The starting design is a nanobody of 116 residues directed at a SAM domain-containing protein from Euteleostomi, and the modelling finds no settled way for it to sit on that target. The structures and binding effects described here may be plausible, but all are computed and none is measured.

Target sequence: VAEVKEPCSLPMLSVDMENKENGSVGVKNSVENGRPPDPADWAVMDVVNYFRTAGFEEQANVFQEQEIDGKSLLLMTRNDVLTGLQLKLGPALKIYEYHVKPLQTKHLKNSSS

Starting nanobody: EVQLQASGGGLVQAGGSLRLSCAASRSSSRSSRSGWYRQAPGKQRELVASIIARATTEYPDSVKGRFAISRDNAENTVYLQMNSLKPEDTAVYYCNTADADFEEFWGQGTQVTVSS

Here is the predicted structure of the unmutated complex.
């Protein structure tokens, strides 16, 4: 571990953002906004930032509070999203149908390859 | 290998409460999905509670408001609190844990019998 007295001198280390060791450090230079291409490798903050960028900033806070990482996201059912997160139904439906479900489909495709 | 052991079943009067425990042989991460299912004789196994992440839970309408699932990662244990029990809740209750790669691990059942 490098002796670091200047927190800003390292973008959290060259392997950086180690506040959650998801083991995806080497894939941070992936093609999808600096997060791994397979959602299964997303850390909690990758999930949160995904939803913030998609326009669900308020709802993204719930994902952070629940500590939902990519693996959790891929295991969520429709009812987990629609009722389990205690979101308003409209945003929850959009989150599930336009984001969670497609991400789960993407993971299945990647895991079969 | 993860081994799950369900316990806490028994005989209880209608209106009573029981707390089921599902202990895992090793740590399960919050990434895993854990759940409780039940199966009455001659019926299909049905979900009664699931939990993913910190406290994202799901319940069917038949038990919503009466059952509560929770997780204690320090003890590697998932709980099912069952309140306001009815005779129709009589079944063998099973716990399971699944990960994102759809590997599932099931516990042995624990019998819950609710007398009128």
């Amino acid at each position: 571990v490098a002796e670091v007295k200047e927190p800003c001198s390292l973008p959290m280390l060259s392997v950086d953002m180690e506040n959650k060791e998801n083991g995806s450090v080497g894939v941070k230079n992936s093609v999808e906004n600096g997060r791994p291409p397979d959602p299964a490798d997303w850390a909690v903050m990758d999930v949160v930032n995904y939803f913030r960028t998609a326009g669900f900033e308020e709802q993204a806070n719930v994902f952070q509070e629940q500590e939902i990482d990519g693996k959790s996201l891929l295991l969520m059912t429709r009812n987990d999203v629609l009722t389990g997160l205690q979101l308003k139904l409209g945003p929850a439906l959009k989150i599930y149908e336009y984001h969670v479900k497609p991400l789960q489909t993407k993971h299945l495709k990647n895991s079969s390859s | 290998e993860v081994q799950l052991q369900a316990s806490g079943g028994g005989l209880v009067q209608a209106g009573g409460s029981l707390r089921l425990s599902c202990a895992a042989s090793r740590s399960s991460s919050r990434s895993s999905r854990s759940g409780w299912y039940r199966q009455a004789p001659g019926k299909q196994r049905e979900l009664v509670a699931s939990i993913i992440a910190r406290a994202t839970t799901e319940y069917p309408d038949s038990v919503k408001g009466r059952f509560a699932i929770s997780r204690d990662n320090a003890e590697n244990t998932v709980y099912l609190q069952m309140n306001s029990l009815k005779p129709e809740d009589t079944a063998v209750y099973y716990c399971n844990t699944a990960d994102a790669d759809f590997e599932e691990f099931w516990g042995q059942g624990t019998q819950v019998t609710v007398s009128s």

Numbering runs sequentially along each chain, not by an antibody scheme. Every edit is in the nanobody, and each mutant is compared with the template, the best design so far.

We begin with A100D in CDR3, where Ala100 has no dependable partner. The predicted interaction suffers. The aspartate brings a negative charge, but with neither version firmly docked, no contact explains the loss.

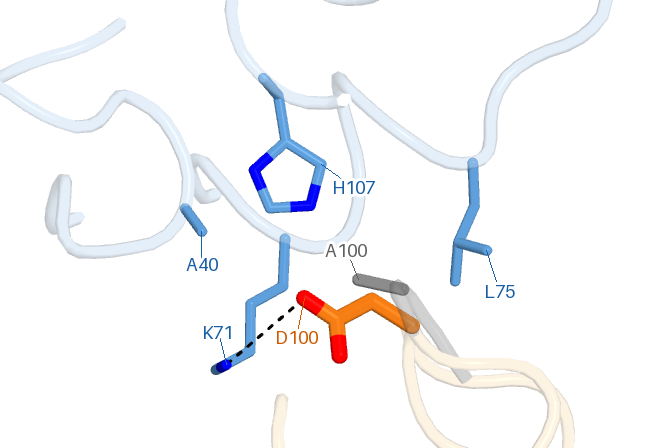
A100D near the target's Lys71, Leu75 and His107, with the old side chain gray, the new one orange and target residues blue. Throughout, dashed lines are the polar contacts of just the one model drawn; the text follows the consensus of the predictions, so the two can differ.

I52R replaces a branched hydrocarbon in CDR2, also without assigned contacts, with a long cation. The mutant underperforms the template in the prediction, and its placement stays uncertain.

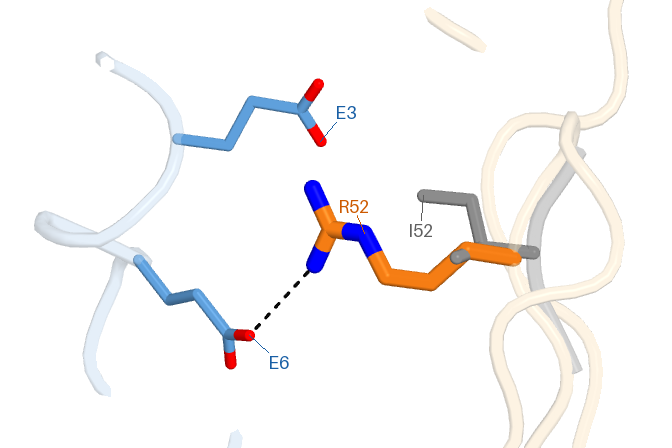
I52R with the target's Glu3 and Glu6, the old binder laid onto the new pose.

R33L and R54K together change arginines in CDR1 and CDR2, neither with a known partner. This mutant is predicted to bind less tightly than the template. No reliable pose emerges, and the two effects cannot be separated.

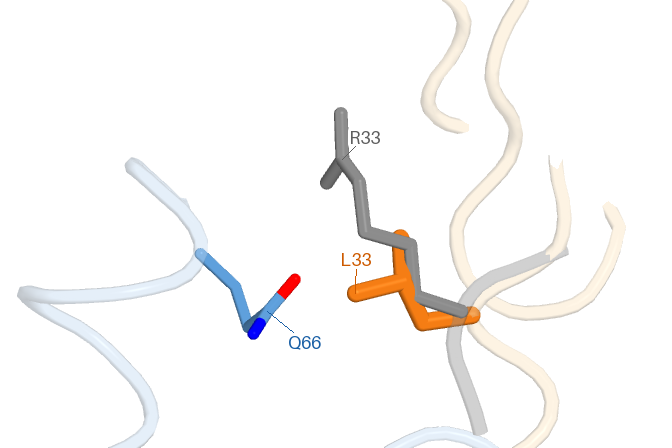
R33L with the target's Gln66, the old binder laid onto the new pose.

A100R returns to the unplaced CDR3 alanine. The mutant is predicted to be a weaker binder, again with no trustworthy interface. Both charges have now done worse than alanine, so perhaps a small, neutral side chain suits this position.

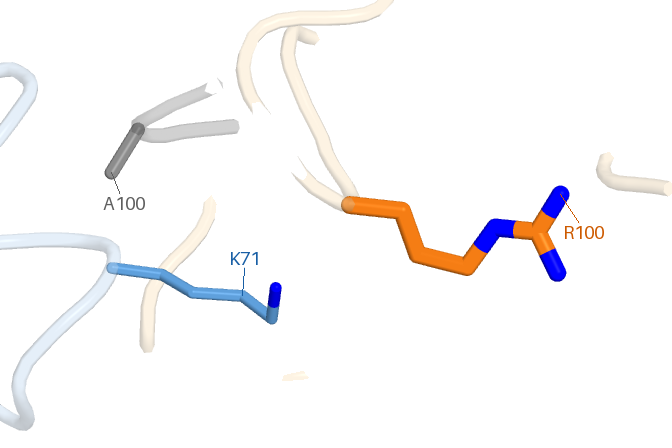
A100R with the target's Lys71, the old binder laid onto the new pose.

S31F and I52T add an aromatic ring to CDR1 and a hydroxyl to CDR2, at positions with no established contacts. The computed result is a setback. The nanobody remains undocked, and either edit could be responsible.

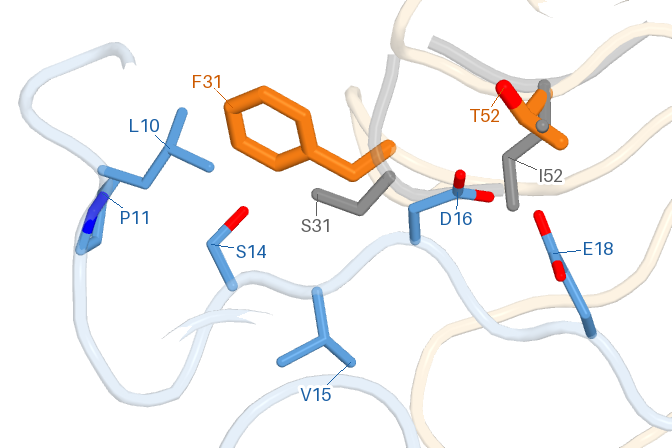
S31F and I52T with the target's Leu10, Pro11 and Ser14 to Asp16, the old binder laid onto the new pose.

S31G strips the side chain from that same serine. For predicted binding it is about neutral, and the template stays. Without a defined pose, this says little about what the hydroxyl could do in a complex.

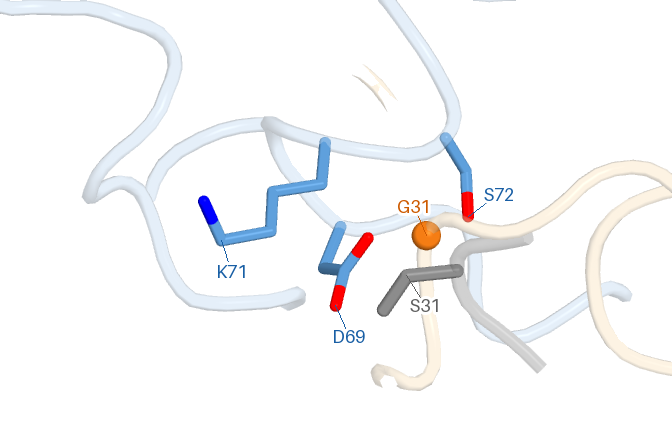
S31G with the target's Asp69, Lys71 and Ser72.

F102L trades a CDR3 ring, as yet without a clear partner, for a smaller hydrophobe. The modelled interaction is essentially unaffected. Docking is still unresolved, and the phenylalanine is kept.

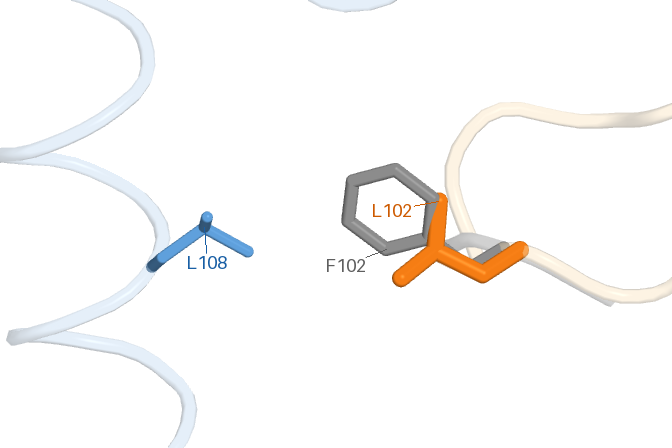
F102L with the target's Leu108.

A53N and D99V make CDR2 more polar and remove a charge from CDR3; neither original residue has a contact we can trust. The pair is computed to underperform the template, with no credible pose to show why.

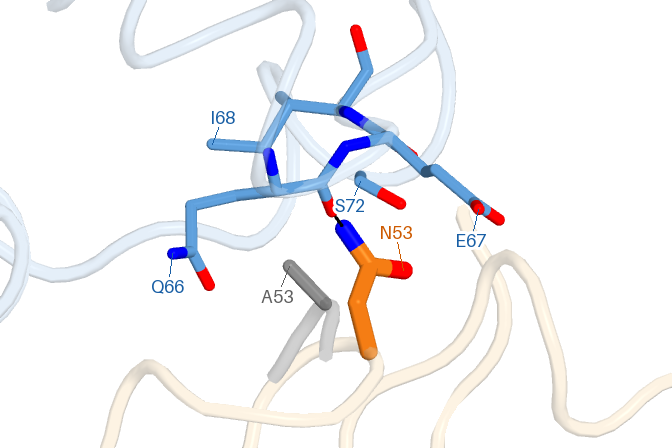
A53N with the target's Gln66, Glu67, Ile68 and Ser72, the old binder laid onto the new pose.

I52L and D99Y move a branch point in CDR2 and put a ring in place of the CDR3 aspartate, both still without partners. The mutant is expected to bind less tightly than the template, and it too fails to settle. Every replacement of Ile52 has come in a losing mutant, though only arginine was tested alone.

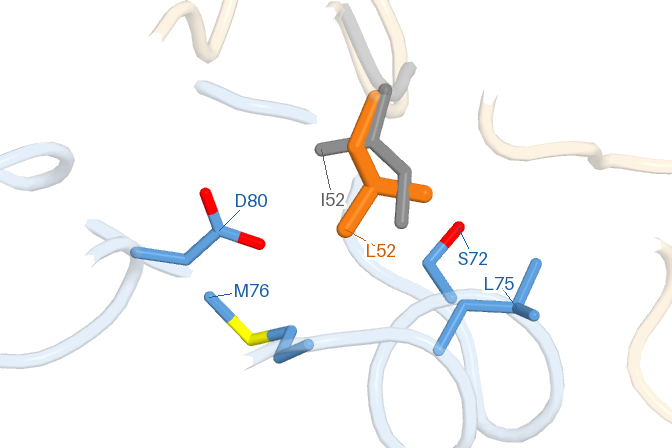
I52L with the target's Ser72, Leu75, Met76 and Asp80, the old binder laid onto the new pose.

S50N enlarges a small polar residue at the start of CDR2, which has no assigned contact. The mutant is predicted to be a weaker binder. The placement remains too vague to offer a reason.

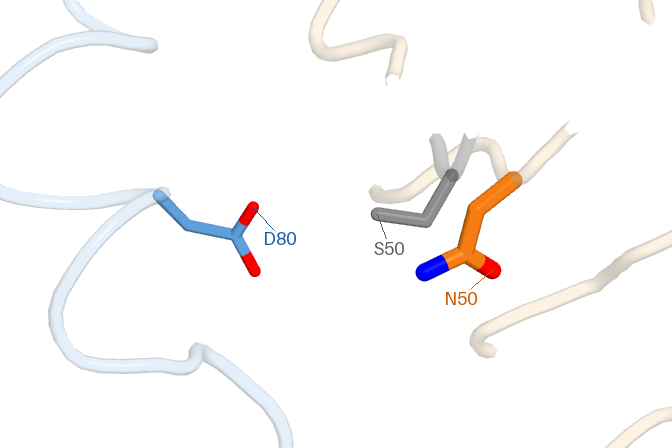
S50N with the target's Asp80.

R54K and D99Y combine two edits seen before in other pairings, again at residues with no defined partners. The computed result is a large improvement, and this mutant becomes the template. Now there is a pose to read. Lys54 lies against the target's Gln66, and their backbones share a hydrogen bond, while Tyr99 only grazes the target's Leu75.

These contacts hardly explain so large a gain, since arginine has the same backbone to offer. Losing the charge at 99 may help CDR3 approach a hydrophobic surface, but neither edit is isolated here. Their earlier pairings may have been held back by the accompanying changes at 33 and 52.

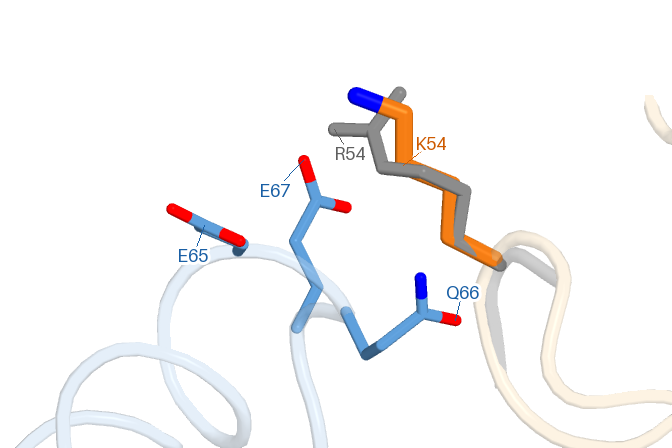
R54K with the target's Glu65, Gln66 and Glu67.

A100G removes the methyl group of Ala100, which in this template just brushes the target's Leu75. For predicted binding the edit is severely detrimental, and the defined pose disappears. That is a high price for so light a contact, so glycine probably also loosens CDR3. Taken with the aspartate and arginine results, the position seems to want something small that still restrains the backbone.

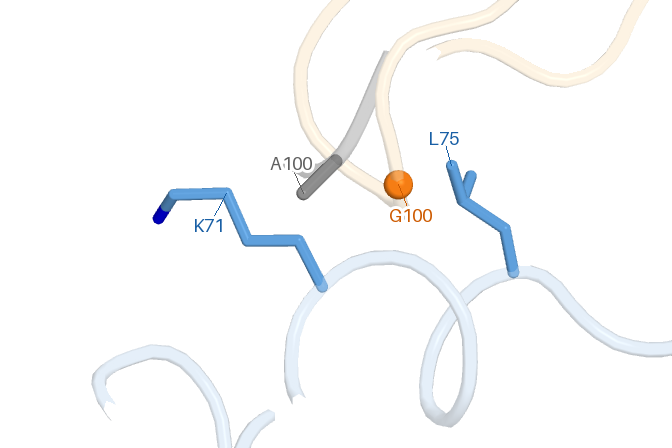
A100G with the target's Lys71 and Leu75, the variant laid onto the earlier design's pose.

T56V swaps a hydroxyl for a methyl in CDR2. Thr56 hydrogen-bonds to the target's Gln66 through both backbone and side chain, and rests against the target's Gly84 and Leu85. The predicted interaction benefits greatly, and Val56 is carried forward. The valine gives up that hydrogen bonding but fits against Gln66, Asp80, Gly84 and Leu85 of the target. Because the two side chains have nearly the same shape, the likely lesson is chemical: this spot rewards a nonpolar surface more than a hydroxyl, which is costly to take out of water.

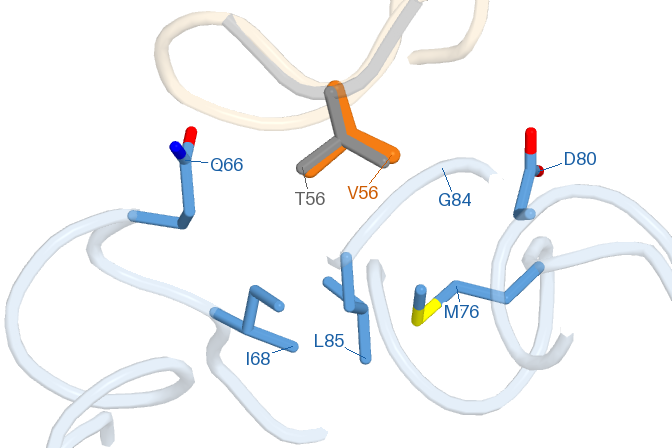
T56V with the target's Gln66, Ile68, Met76, Asp80, Gly84 and Leu85.

R33Y and F102P alter CDR1 and CDR3 together. Arg33 forms a salt bridge with the target's Asp80 and leans on its Thr77, while Phe102 lies against the target's Leu108. The mutant falls far below the template in the prediction and no longer docks convincingly. Tyrosine cannot supply the charge, and proline removes the aromatic ring while constraining the loop. Either could account for the loss.

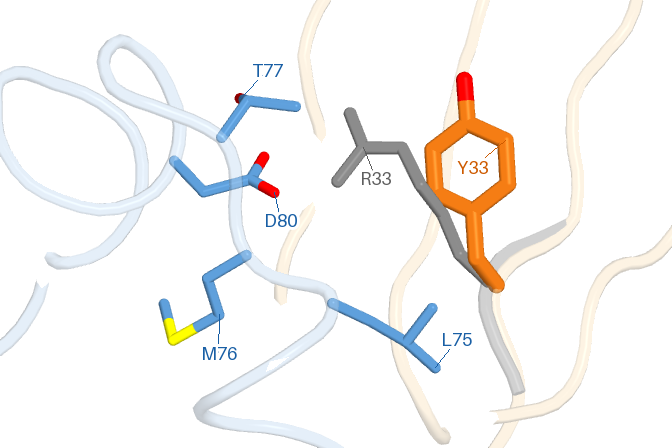
R33Y with the target's Leu75, Met76, Thr77 and Asp80, the variant laid onto the earlier design's pose.

S31D and K54R add an acid to CDR1 and restore the original arginine in CDR2. Ser31 hydrogen-bonds to the target's Asp69 and touches its Lys71, and Lys54 holds the backbone link to the target's Gln66. This mutant is predicted to bind less tightly than the template.

Asp31 still touches Lys71, but now sets a negative charge beside Asp69. Arg54 keeps the Gln66 contacts and adds a hydrogen bond to the backbone of the target's Glu65. Elsewhere, the nanobody's Ala100 settles against the target's Lys71 and Leu75, and its Asp101 loses a hydrogen bond to the target's His107. Repulsion at 31 is the most obvious suspect, though the pair does not isolate it.

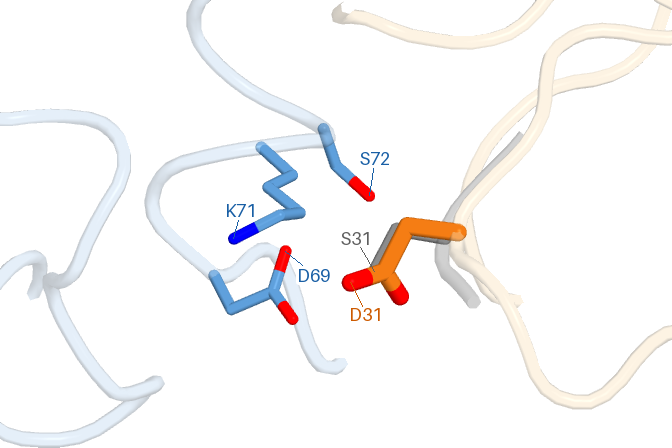
S31D with the target's Asp69, Lys71 and Ser72.

E58D shortens a CDR2 acid by one methylene. Glu58 touches and hydrogen-bonds to the target's Asn79, but also lies near the like charge of the target's Asp80. The mutant is predicted to be a stronger binder and becomes the template.

Asp58 loses the Asn79 contacts and remains near Asp80, so the local picture does not explain the gain. In CDR3, Ala100 closes on the target's Lys71 and Leu75, and Phe102 reaches its Ser111. Meanwhile Ser31 leaves the target's Lys71, and Asp101 loses its bond to the target's His107. The shorter side chain may let the nanobody seat better, although the same Ala100 contacts appeared in the previous, losing mutant.

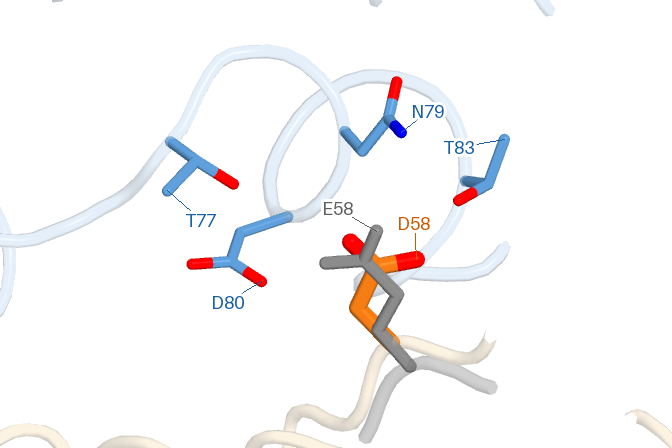
E58D with the target's Thr77, Asn79, Asp80 and Thr83.

K54W puts a bulky indole where Lys54 lies along the target's Gln66, backbone bonded to backbone. The computed result is a major setback. Trp54 touches the target's Gln66 and Glu67 and hydrogen-bonds to the latter, but the backbone link is gone and the pose shifts. The nanobody's Arg33, Ala53 and Phe102 lose contact with the target's Thr77, Ile68 and Ser111, respectively. Lysine and arginine both allow the backbone pairing, so the rigid ring probably gains its local contacts by pulling the rest of the interface out of register.

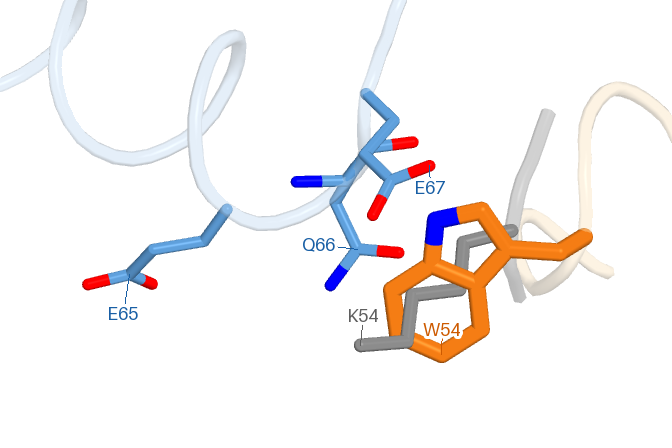
K54W with the target's Glu65, Gln66 and Glu67.

R33D reverses the charge of Arg33, which lies across the target's Leu75 and Thr77 and forms the salt bridge with its Asp80. For predicted binding this is strongly detrimental, and no reliable pose survives. A short acid would lose the packing and face Asp80 with a like charge. This single edit shows that position 33 matters, and suggests that losing the arginine also hurt the leucine and tyrosine mutants.

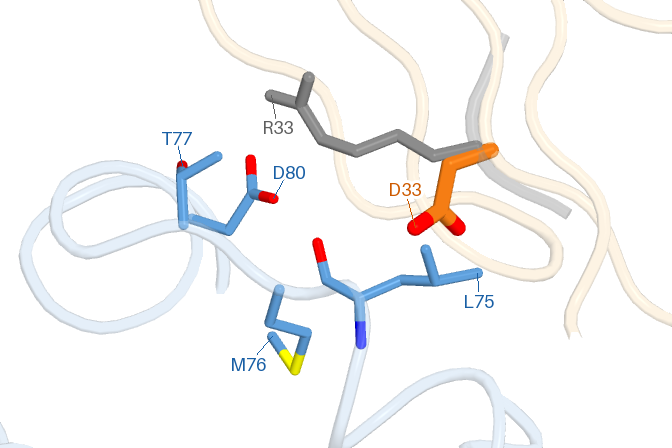
R33D with the target's Leu75, Met76, Thr77 and Asp80, the variant laid onto the earlier design's pose.

The best design overall carries R54K, T56V, E58D and D99Y. It is predicted to bind far better than the start, with a confidently modelled interface.

Final nanobody: EVQLQASGGGLVQAGGSLRLSCAASRSSSRSSRSGWYRQAPGKQRELVASIIAKAVTDYPDSVKGRFAISRDNAENTVYLQMNSLKPEDTAVYYCNTAYADFEEFWGQGTQVTVSS

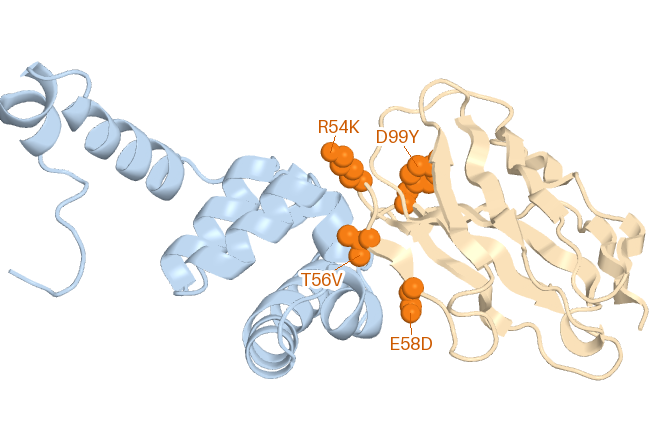
The whole final complex, with the target pale blue, the binder pale orange and the side chains that differ from the start as orange spheres.

What the predictions favor on this target is nonpolar packing over a largely helical surface, held in place by a few polar links. In CDR1, they favor a long cation, Arg33, paired with the target's Asp80, and a neutral hydrogen-bond donor, Ser31, beside its Asp69.

In CDR2, hydrophobic Ile52 covers the target's Ser72, Leu75 and Met76, Ala53 meets its Ile68, and Val56 supplies a compact nonpolar side chain against its Gly84 and Leu85. The backbones of Lys54 and Ala55 hydrogen-bond to the target's Gln66, and a flexible side chain at 54 appears to preserve that arrangement. Aspartate is preferred to glutamate at 58, despite the like charge nearby.

In CDR3, small Ala100 fits against the target's Lys71 and Leu75, and Phe102 spreads over its His107, Leu108 and Ser111. Tyr99 belongs to the favored sequence but has no clear contact in the final model.

The predictions argue against an acid at 33, and probably at 31, a bulky ring at 54, and a hydroxyl at 56. They also disfavor glycine at 100 and, on weaker evidence from undocked mutants, a charge at 100, arginine at 52 and asparagine at 50.